Engineer: What is the target, and where does the binder sit on it?

Analyst: It is a Roadblock/LAMTOR2 domain-containing protein from Streptomyces, possibly just one domain of it. A nanobody sits against a largely helical surface and its neighboring loops, where leucines lie among polar and charged residues. Every structure and binding effect here is a model's prediction, presumably a reasonable guess but never a measurement.

Engineer: The target sequence is: MLAQNPGALVICDFLIGQEDVVVHTVATRERQAINPLAPAIQQQAGLDLEALSAYLKQAGEAGAGKPVVTASGNVAAVRLKLEGKGDAFLVVAVGDRPGAQDSARVSALAKALASQVR

The starting nanobody is: QVQLQESGGGLVQAGGSLRLSCAASGRTSSILMIGWFRQAPGKEREFVAAIEWKRGSTKYVDSVKGRFTISRDNSKNTVYLEMNSLKPEDTAVYYCGALNLVVEYGTVYIEVEYWGQGTQVTVSS

Predicted complex (target, then binder):
Amino acid sequence: MLAQNPGALVICDFLIGQEDVVVHTVATRERQAINPLAPAIQQQAGLDLEALSAYLKQAGEAGAGKPVVTASGNVAAVRLKLEGKGDAFLVVAVGDRPGAQDSARVSALAKALASQVR
Amino acid sequence: QVQLQESGGGLVQAGGSLRLSCAASGRTSSILMIGWFRQAPGKEREFVAAIEWKRGSTKYVDSVKGRFTISRDNSKNTVYLEMNSLKPEDTAVYYCGALNLVVEYGTVYIEVEYWGQGTQVTVSS
Repeated sequence: MLAQNPGALVICDFLIGQEDVVVHTVATRERQAINPLAPAIQQQAGLDLEALSAYLKQAGEAGAGKPVVTASGNVAAVRLKLEGKGDAFLVVAVGDRPGAQDSARVSALAKALASQVR
Repeated sequence: QVQLQESGGGLVQAGGSLRLSCAASGRTSSILMIGWFRQAPGKEREFVAAIEWKRGSTKYVDSVKGRFTISRDNSKNTVYLEMNSLKPEDTAVYYCGALNLVVEYGTVYIEVEYWGQGTQVTVSS
């Protein structure tokens, strides 16, 4: 029952060029792994509750390995591929404010990081 | 994990005031919203008010608008419910809850993830 990682949260900070990068990963057994990431996504992307709700729906419906970038452009969530039961998500936030980043770059970074997390 | 502890309940005369506190501990960085709910004897638990943890945006049930104020003290990880112009109908056990958005396939909804143990408010006429 608890053999899989029950909601472990890992936070890593990086410096890529001049930008701070914060990465959150969560794995869950039964519920979508994006759920416990909602507060971090809201804070890092500056979303009101309505925008957060819409984003979580969109990102939660996306397939594994397919990043969804916030409208702010600086945060992306991507479901991780798992071999067993459960769910896992990675969220990357670049910089400290909305609108500072090219969404294509944030999406590519999220995809690259997701391929490295096993 | 988050633990919630209510305090500040008691007996007060109609027209009086009371301030409830909800102290949060544990991984408080994972809190999206705190809400107050109440349950009168023989009735279902009902929503009273909520506040977004980071943004501070508030919502109230119509029956308490103008009388109750929800607020947060960031330095103490505590949410307050200031209750004024109390009526006998406000008599209930008051609970705070940590609310989150939950994504299930095709739907996003609000769920209470953690409940406090409750504090009794009794308003005498």

Numbering is sequential along each chain, with no antibody scheme. What touches what?

Analyst: The binder's Leu32 and Met33 in CDR1, and Leu101, Val103 and Val108 in CDR3, cover a patch around the target's Leu49, Leu52 and Leu56. Glu52 in CDR2 hydrogen-bonds to target Gln42. In CDR3, Asn100 and Val103 hydrogen-bond to target Asn35, while Glu104 and Glu111 form salt bridges with target Arg31.

Engineer: Swaps are in the binder, each variant judged against the current lead. What about isoleucine in place of Arg27 and histidine in place of Tyr109?

Analyst: The pair is predicted to be harmless, with no real gain. Arg27 only grazes target Leu9, and Tyr109 target Arg31. Neither replacement keeps a steady contact, but there seems little to lose. The starting design remains the lead.

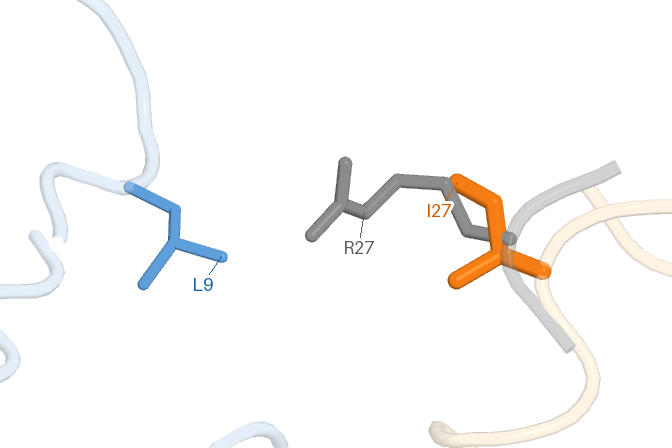
Isoleucine in place of Arg27 near target Leu9, with the old side chain gray, the new one orange and the target blue. Throughout, dashed lines are the polar contacts of just the one model drawn; a bond that most other predictions lack is treated as absent in the text.

Engineer: And aspartate in place of Glu52, tyrosine in place of Lys54, arginine in place of Tyr109 and tyrosine in place of Ile110?

Analyst: The calculation strongly disfavors this variant and cannot place it reliably. Glu52 has the most to lose, bonding to target Gln42 and lying against Leu49. The shorter aspartate may not reach, though any of the swaps could be responsible.

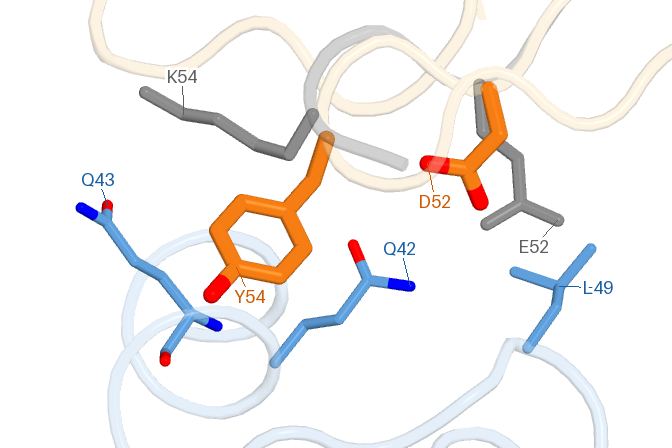
Tyrosine in place of Lys54 and aspartate in place of Glu52, overlaid on the earlier pose by target Gln42, Gln43 and Leu49.

Engineer: How about threonine in place of Lys54, serine in place of Asn100, proline in place of Leu101 and threonine in place of Val102?

Analyst: These are expected to hurt badly, and no convincing complex emerges. In the lead, Asn100 bonds to the backbone of target Asn35, and Leu101 rests on Leu52, Ser53 and Leu56. Serine shortens the reach, while proline offers less hydrophobic surface and constrains the loop, so either might contribute.

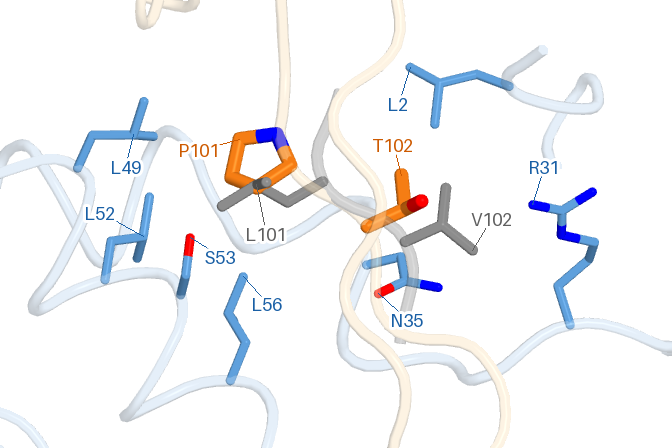
Proline in place of Leu101 and threonine in place of Val102, with target Asn35, Leu52, Ser53 and Leu56.

Engineer: What does proline in place of Ile110 do?

Analyst: It is predicted to be helpful, and this variant becomes the lead. Neither residue steadily touches the target, so contacts don't explain the gain. Proline may stiffen CDR3 in a useful shape.

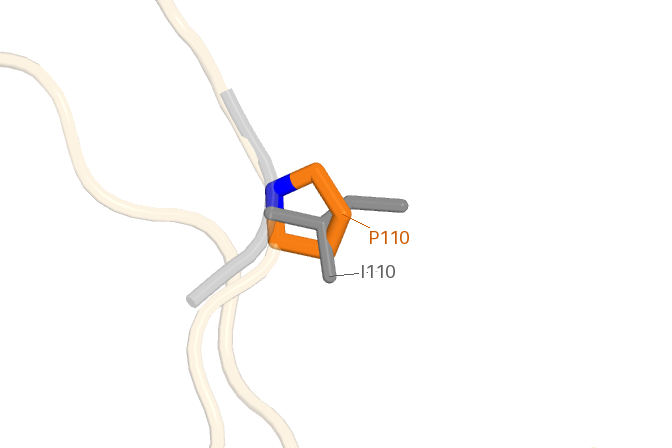
Proline in place of Ile110, with no target residue close enough to draw.

Engineer: Take phenylalanine in place of Ser29, serine in place of Lys54, aspartate in place of Tyr105 and glutamate in place of Thr107.

Analyst: The result is expected to be a stronger binder, and all four swaps carry forward. Ser29 only skims target Pro39, whereas Phe29 lays its ring against Leu9. Ser54 keeps the lysine's contact with target Gln43 and adds a hydrogen bond to Gln42. The new acidic residues make no lasting contact, and the binder's Tyr109 loses a hydrogen bond it has to target Arg31 in the previous lead. Phe29 and Ser54 are plausible contributors, but neither is isolated.

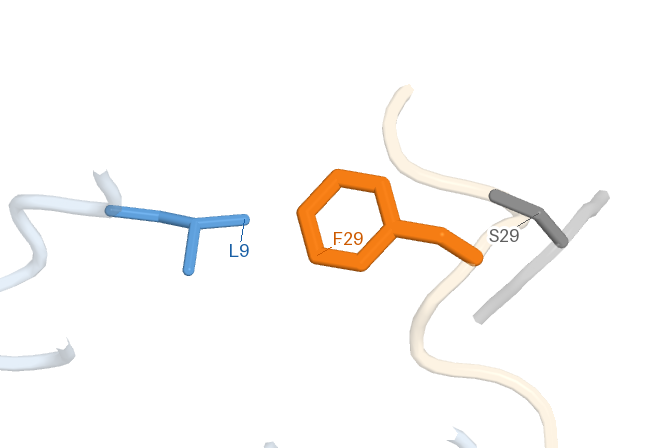
Phenylalanine in place of Ser29, beside target Leu9.

Engineer: What happens with tyrosine in place of Glu52?

Analyst: This is computed to be highly unfavorable, leaving no dependable binding arrangement. Here the swap stands alone. Glutamate can accept a hydrogen bond from target Gln42 while its stem lies along Leu49, and a rigid ring probably cannot reproduce that fit.

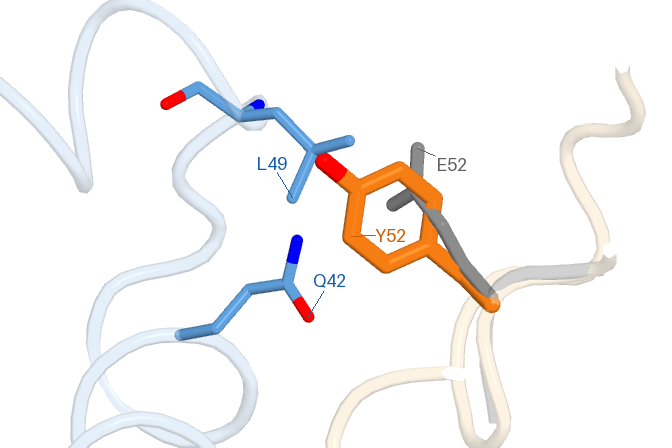
Tyrosine in place of Glu52, overlaid on the earlier pose near target Gln42 and Leu49.

Engineer: And asparagine in place of Ser30 with arginine in place of Gly106?

Analyst: The calculation has no clear preference, so the lead stays. Asn30 brushes target Leu9 and Pro36 as well as the Pro39 that serine skims. Arg106 makes a backbone hydrogen bond to target Lys57, which glycine only approaches. An extra bond evidently need not improve a design.

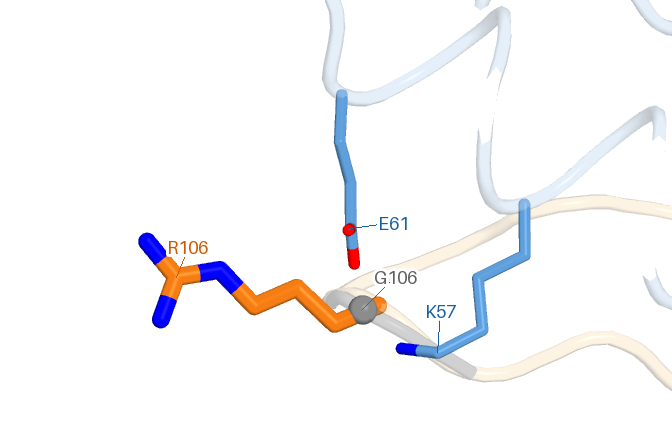
Arginine in place of Gly106, with target Lys57 and Glu61.

Engineer: Consider methionine in place of Arg27, tyrosine in place of Phe29, serine in place of Ile31 and proline in place of Leu101.

Analyst: That set is predicted to be very harmful, and its position on the target is uncertain. Arg27 and Ile31 are marginal contacts, and Phe29 leans on target Leu9. Losing Leu101 from target Leu52 and Leu56 is again a suspect, although the CDR1 swaps could share the blame.

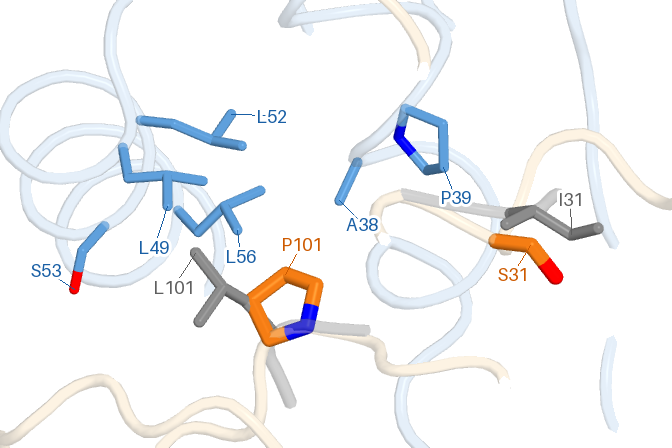
Proline in place of Leu101 and serine in place of Ile31, overlaid on the earlier pose by target Pro39, Leu52 and Leu56.

Engineer: What of phenylalanine in place of Arg27, tryptophan in place of Asn100, tyrosine in place of Leu101 and glutamine in place of Val102?

Analyst: A far weaker binder is expected, with no credible docking. In the lead, Asn100 sits against target Asn35 and Pro39, Val102 against Asn35, and Leu101 on the leucine patch. Enlarging all three may overcrowd this closely fitted stretch.

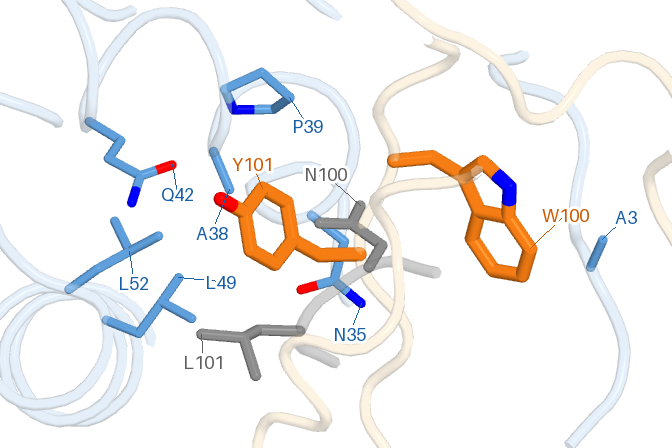
Tyrosine in place of Leu101 and tryptophan in place of Asn100, with target Asn35, Pro39, Leu49 and Leu52.

Engineer: How does tyrosine in place of Val102 fare by itself?

Analyst: It is expected to hurt, and valine stays. Tyrosine keeps the contact with target Asn35 and also reaches Arg31, so lost contact isn't the explanation. The ring might interfere with Arg31, which is also the partner of the binder's salt bridges.

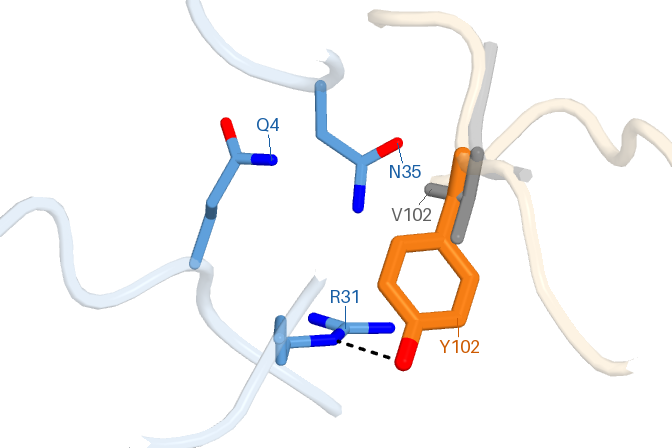
Tyrosine in place of Val102, with target Gln4, Arg31 and Asn35.

Engineer: Now histidine in place of Leu101, histidine in place of Gly106, asparagine in place of Val108 and methionine in place of Glu111?

Analyst: These are heavily disfavored by the calculation, which settles on no trustworthy complex. Polar groups replace Leu101 on the target's leucines and Val108 on its Ser53 and Lys57. Methionine also lacks the charge that pairs Glu111 with target Arg31. The individual costs can't be separated.

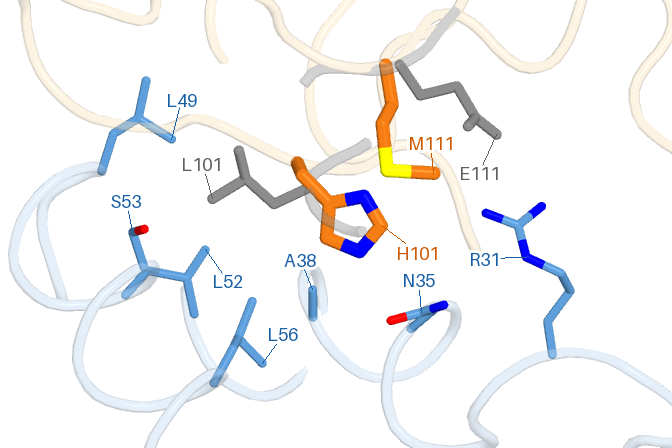
Histidine in place of Leu101 and methionine in place of Glu111, overlaid on the earlier pose by target Arg31, Leu52 and Leu56.

Engineer: What about phenylalanine in place of Leu32, isoleucine in place of Ser54, glutamate in place of Arg55 and leucine in place of Glu111?

Analyst: Together they are computed to be very unfavorable, with no reliable placement. Leu32 nestles among target Pro39, Gln42, Leu49 and Leu52, where a ring may not fit. The other swaps remove the hydroxyl near target Gln42, put a negative charge where Arg55 meets Asp48, and eliminate a salt bridge to Arg31. Any could matter.

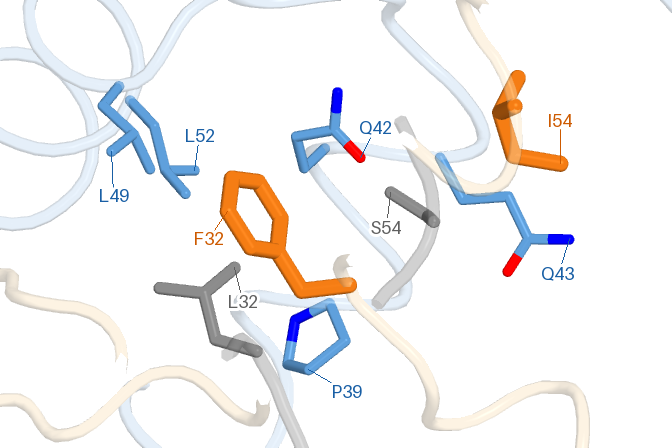
Phenylalanine in place of Leu32 and isoleucine in place of Ser54, with target Pro39, Gln42, Gln43, Leu49 and Leu52.

Engineer: And methionine in place of Ile34, aspartate in place of Glu52, tyrosine in place of Ser54 and leucine in place of Val108?

Analyst: The combination is expected to hurt severely, and the binding geometry is unresolved. Ile34 has no steady target contact, but Glu52 and Ser54 both bond to target Gln42, and changing them may undo that anchor. Leucine could also be too large where Val108 meets target Ser53 and Lys57.

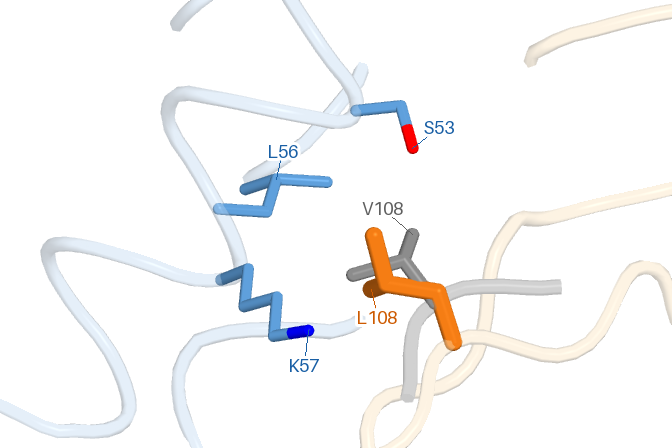
Leucine in place of Val108, with target Ser53, Leu56 and Lys57.

Engineer: What does tyrosine in place of Ser30 bring?

Analyst: It is predicted to be harmless but no real help, and the lead is unchanged. The ring grazes target Ile11 and His24 in addition to Pro39. With serine, asparagine and tyrosine all making only light contact, this looks like a tolerant edge position.

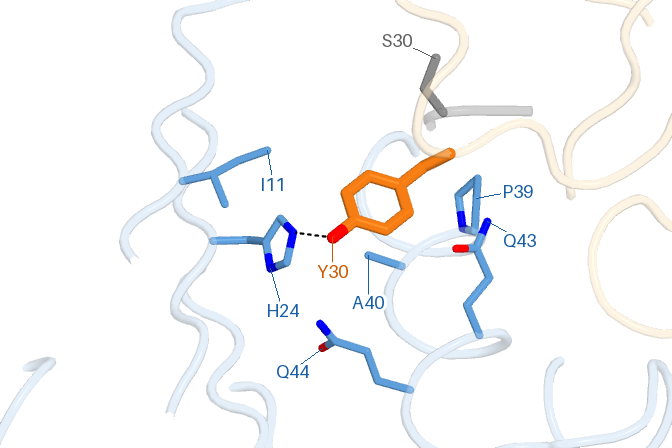
Tyrosine in place of Ser30 near target Ile11, His24 and Pro39, with the old binder overlaid on the new pose.

Engineer: How about leucine in place of Met33 and histidine in place of Tyr109?

Analyst: The calculation favors this pair, making it the current lead. Leu33 rests on target Leu49 just as methionine does, and neither residue at 109 holds a steady contact. The less flexible leucine may suit that hydrophobic spot, but the contacts don't reveal which swap helps.

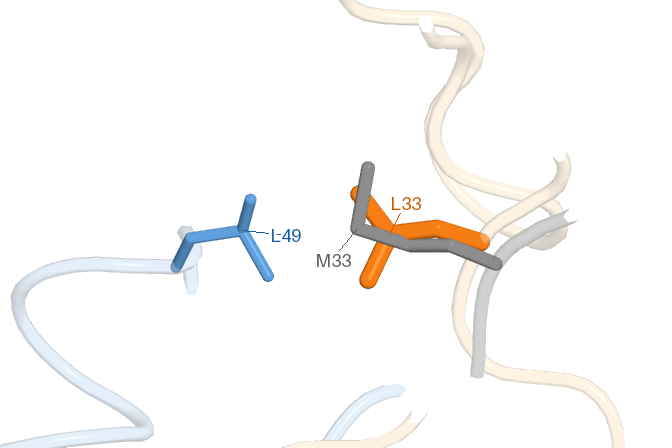
Leucine in place of Met33, against target Leu49.

Engineer: And valine in place of Ile31, arginine in place of Ser54, aspartate in place of Glu104 and arginine in place of Gly106?

Analyst: This is expected to be a weaker binder, so the lead stands. Val31 still skims target Pro39, and Asp104 keeps the salt bridge to Arg31. Arg106 engages target Lys57 and Glu61, and the binder's Val108 gains contact with Leu56. Arg54, however, hydrogen-bonds to target Gln43 instead of Gln42. That trade may be costly, though it isn't isolated.

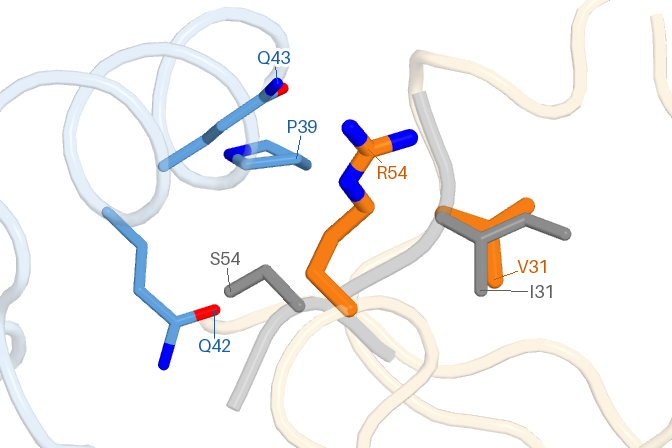
Arginine in place of Ser54 and valine in place of Ile31, with target Pro39, Gln42 and Gln43.

Engineer: What happens with tryptophan in place of Glu52?

Analyst: It is predicted to be severely harmful, with no believable bound arrangement. Like tyrosine, it puts a bulky ring where glutamate fits between target Gln42 and Leu49. The aspartate variants also fare badly, amid other swaps, which suggests that both length and the carboxylate matter.

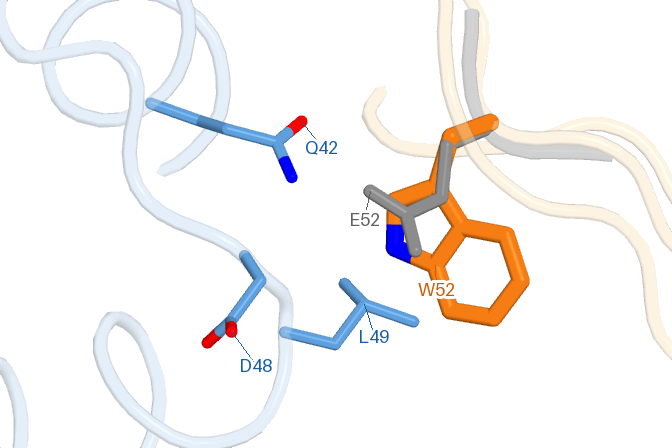
Tryptophan in place of Glu52, overlaid on the earlier pose by target Gln42, Asp48 and Leu49.

Engineer: Which design comes out best overall?

Analyst: The one carrying Phe29, Leu33, Ser54, Asp105, Glu107, His109 and Pro110. It is expected to be a much stronger binder than the start, though its modelled interface is only moderately confident. Phe29 now rests on target Ile11.

Its sequence is: QVQLQESGGGLVQAGGSLRLSCAASGRTFSILLIGWFRQAPGKEREFVAAIEWSRGSTKYVDSVKGRFTISRDNSKNTVYLEMNSLKPEDTAVYYCGALNLVVEDGEVHPEVEYWGQGTQVTVSS

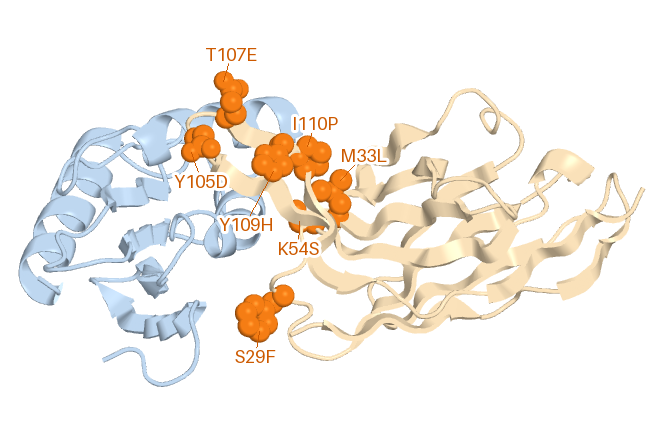
The final complex, with the target pale blue, the binder pale orange and side chains that differ from the start as orange spheres.

Engineer: So what does this target want from a binder?

Analyst: The predictions favor medium-sized aliphatic side chains over its Leu49, Leu52 and Leu56 patch: leucines at binder positions 32, 33 and 101, with valines at 103 and 108 alongside. Around that core they favor Glu52 and Ser54 for hydrogen bonds to target Gln42, Asn100 and the Val103 backbone for Asn35, and acidic residues at 104 and 111 for Arg31. Proline is favored at 110, away from the target, and a phenylalanine at 29 suits the hydrophobic edge.

The clearest things to avoid are aromatic rings at 52 and, less severely, tyrosine at 102. Replacing Leu101 or Glu111 also looks risky, though that evidence comes only from combined swaps. Extra contacts at the rim, as at 30 and 106, bring no predicted gain in these variants.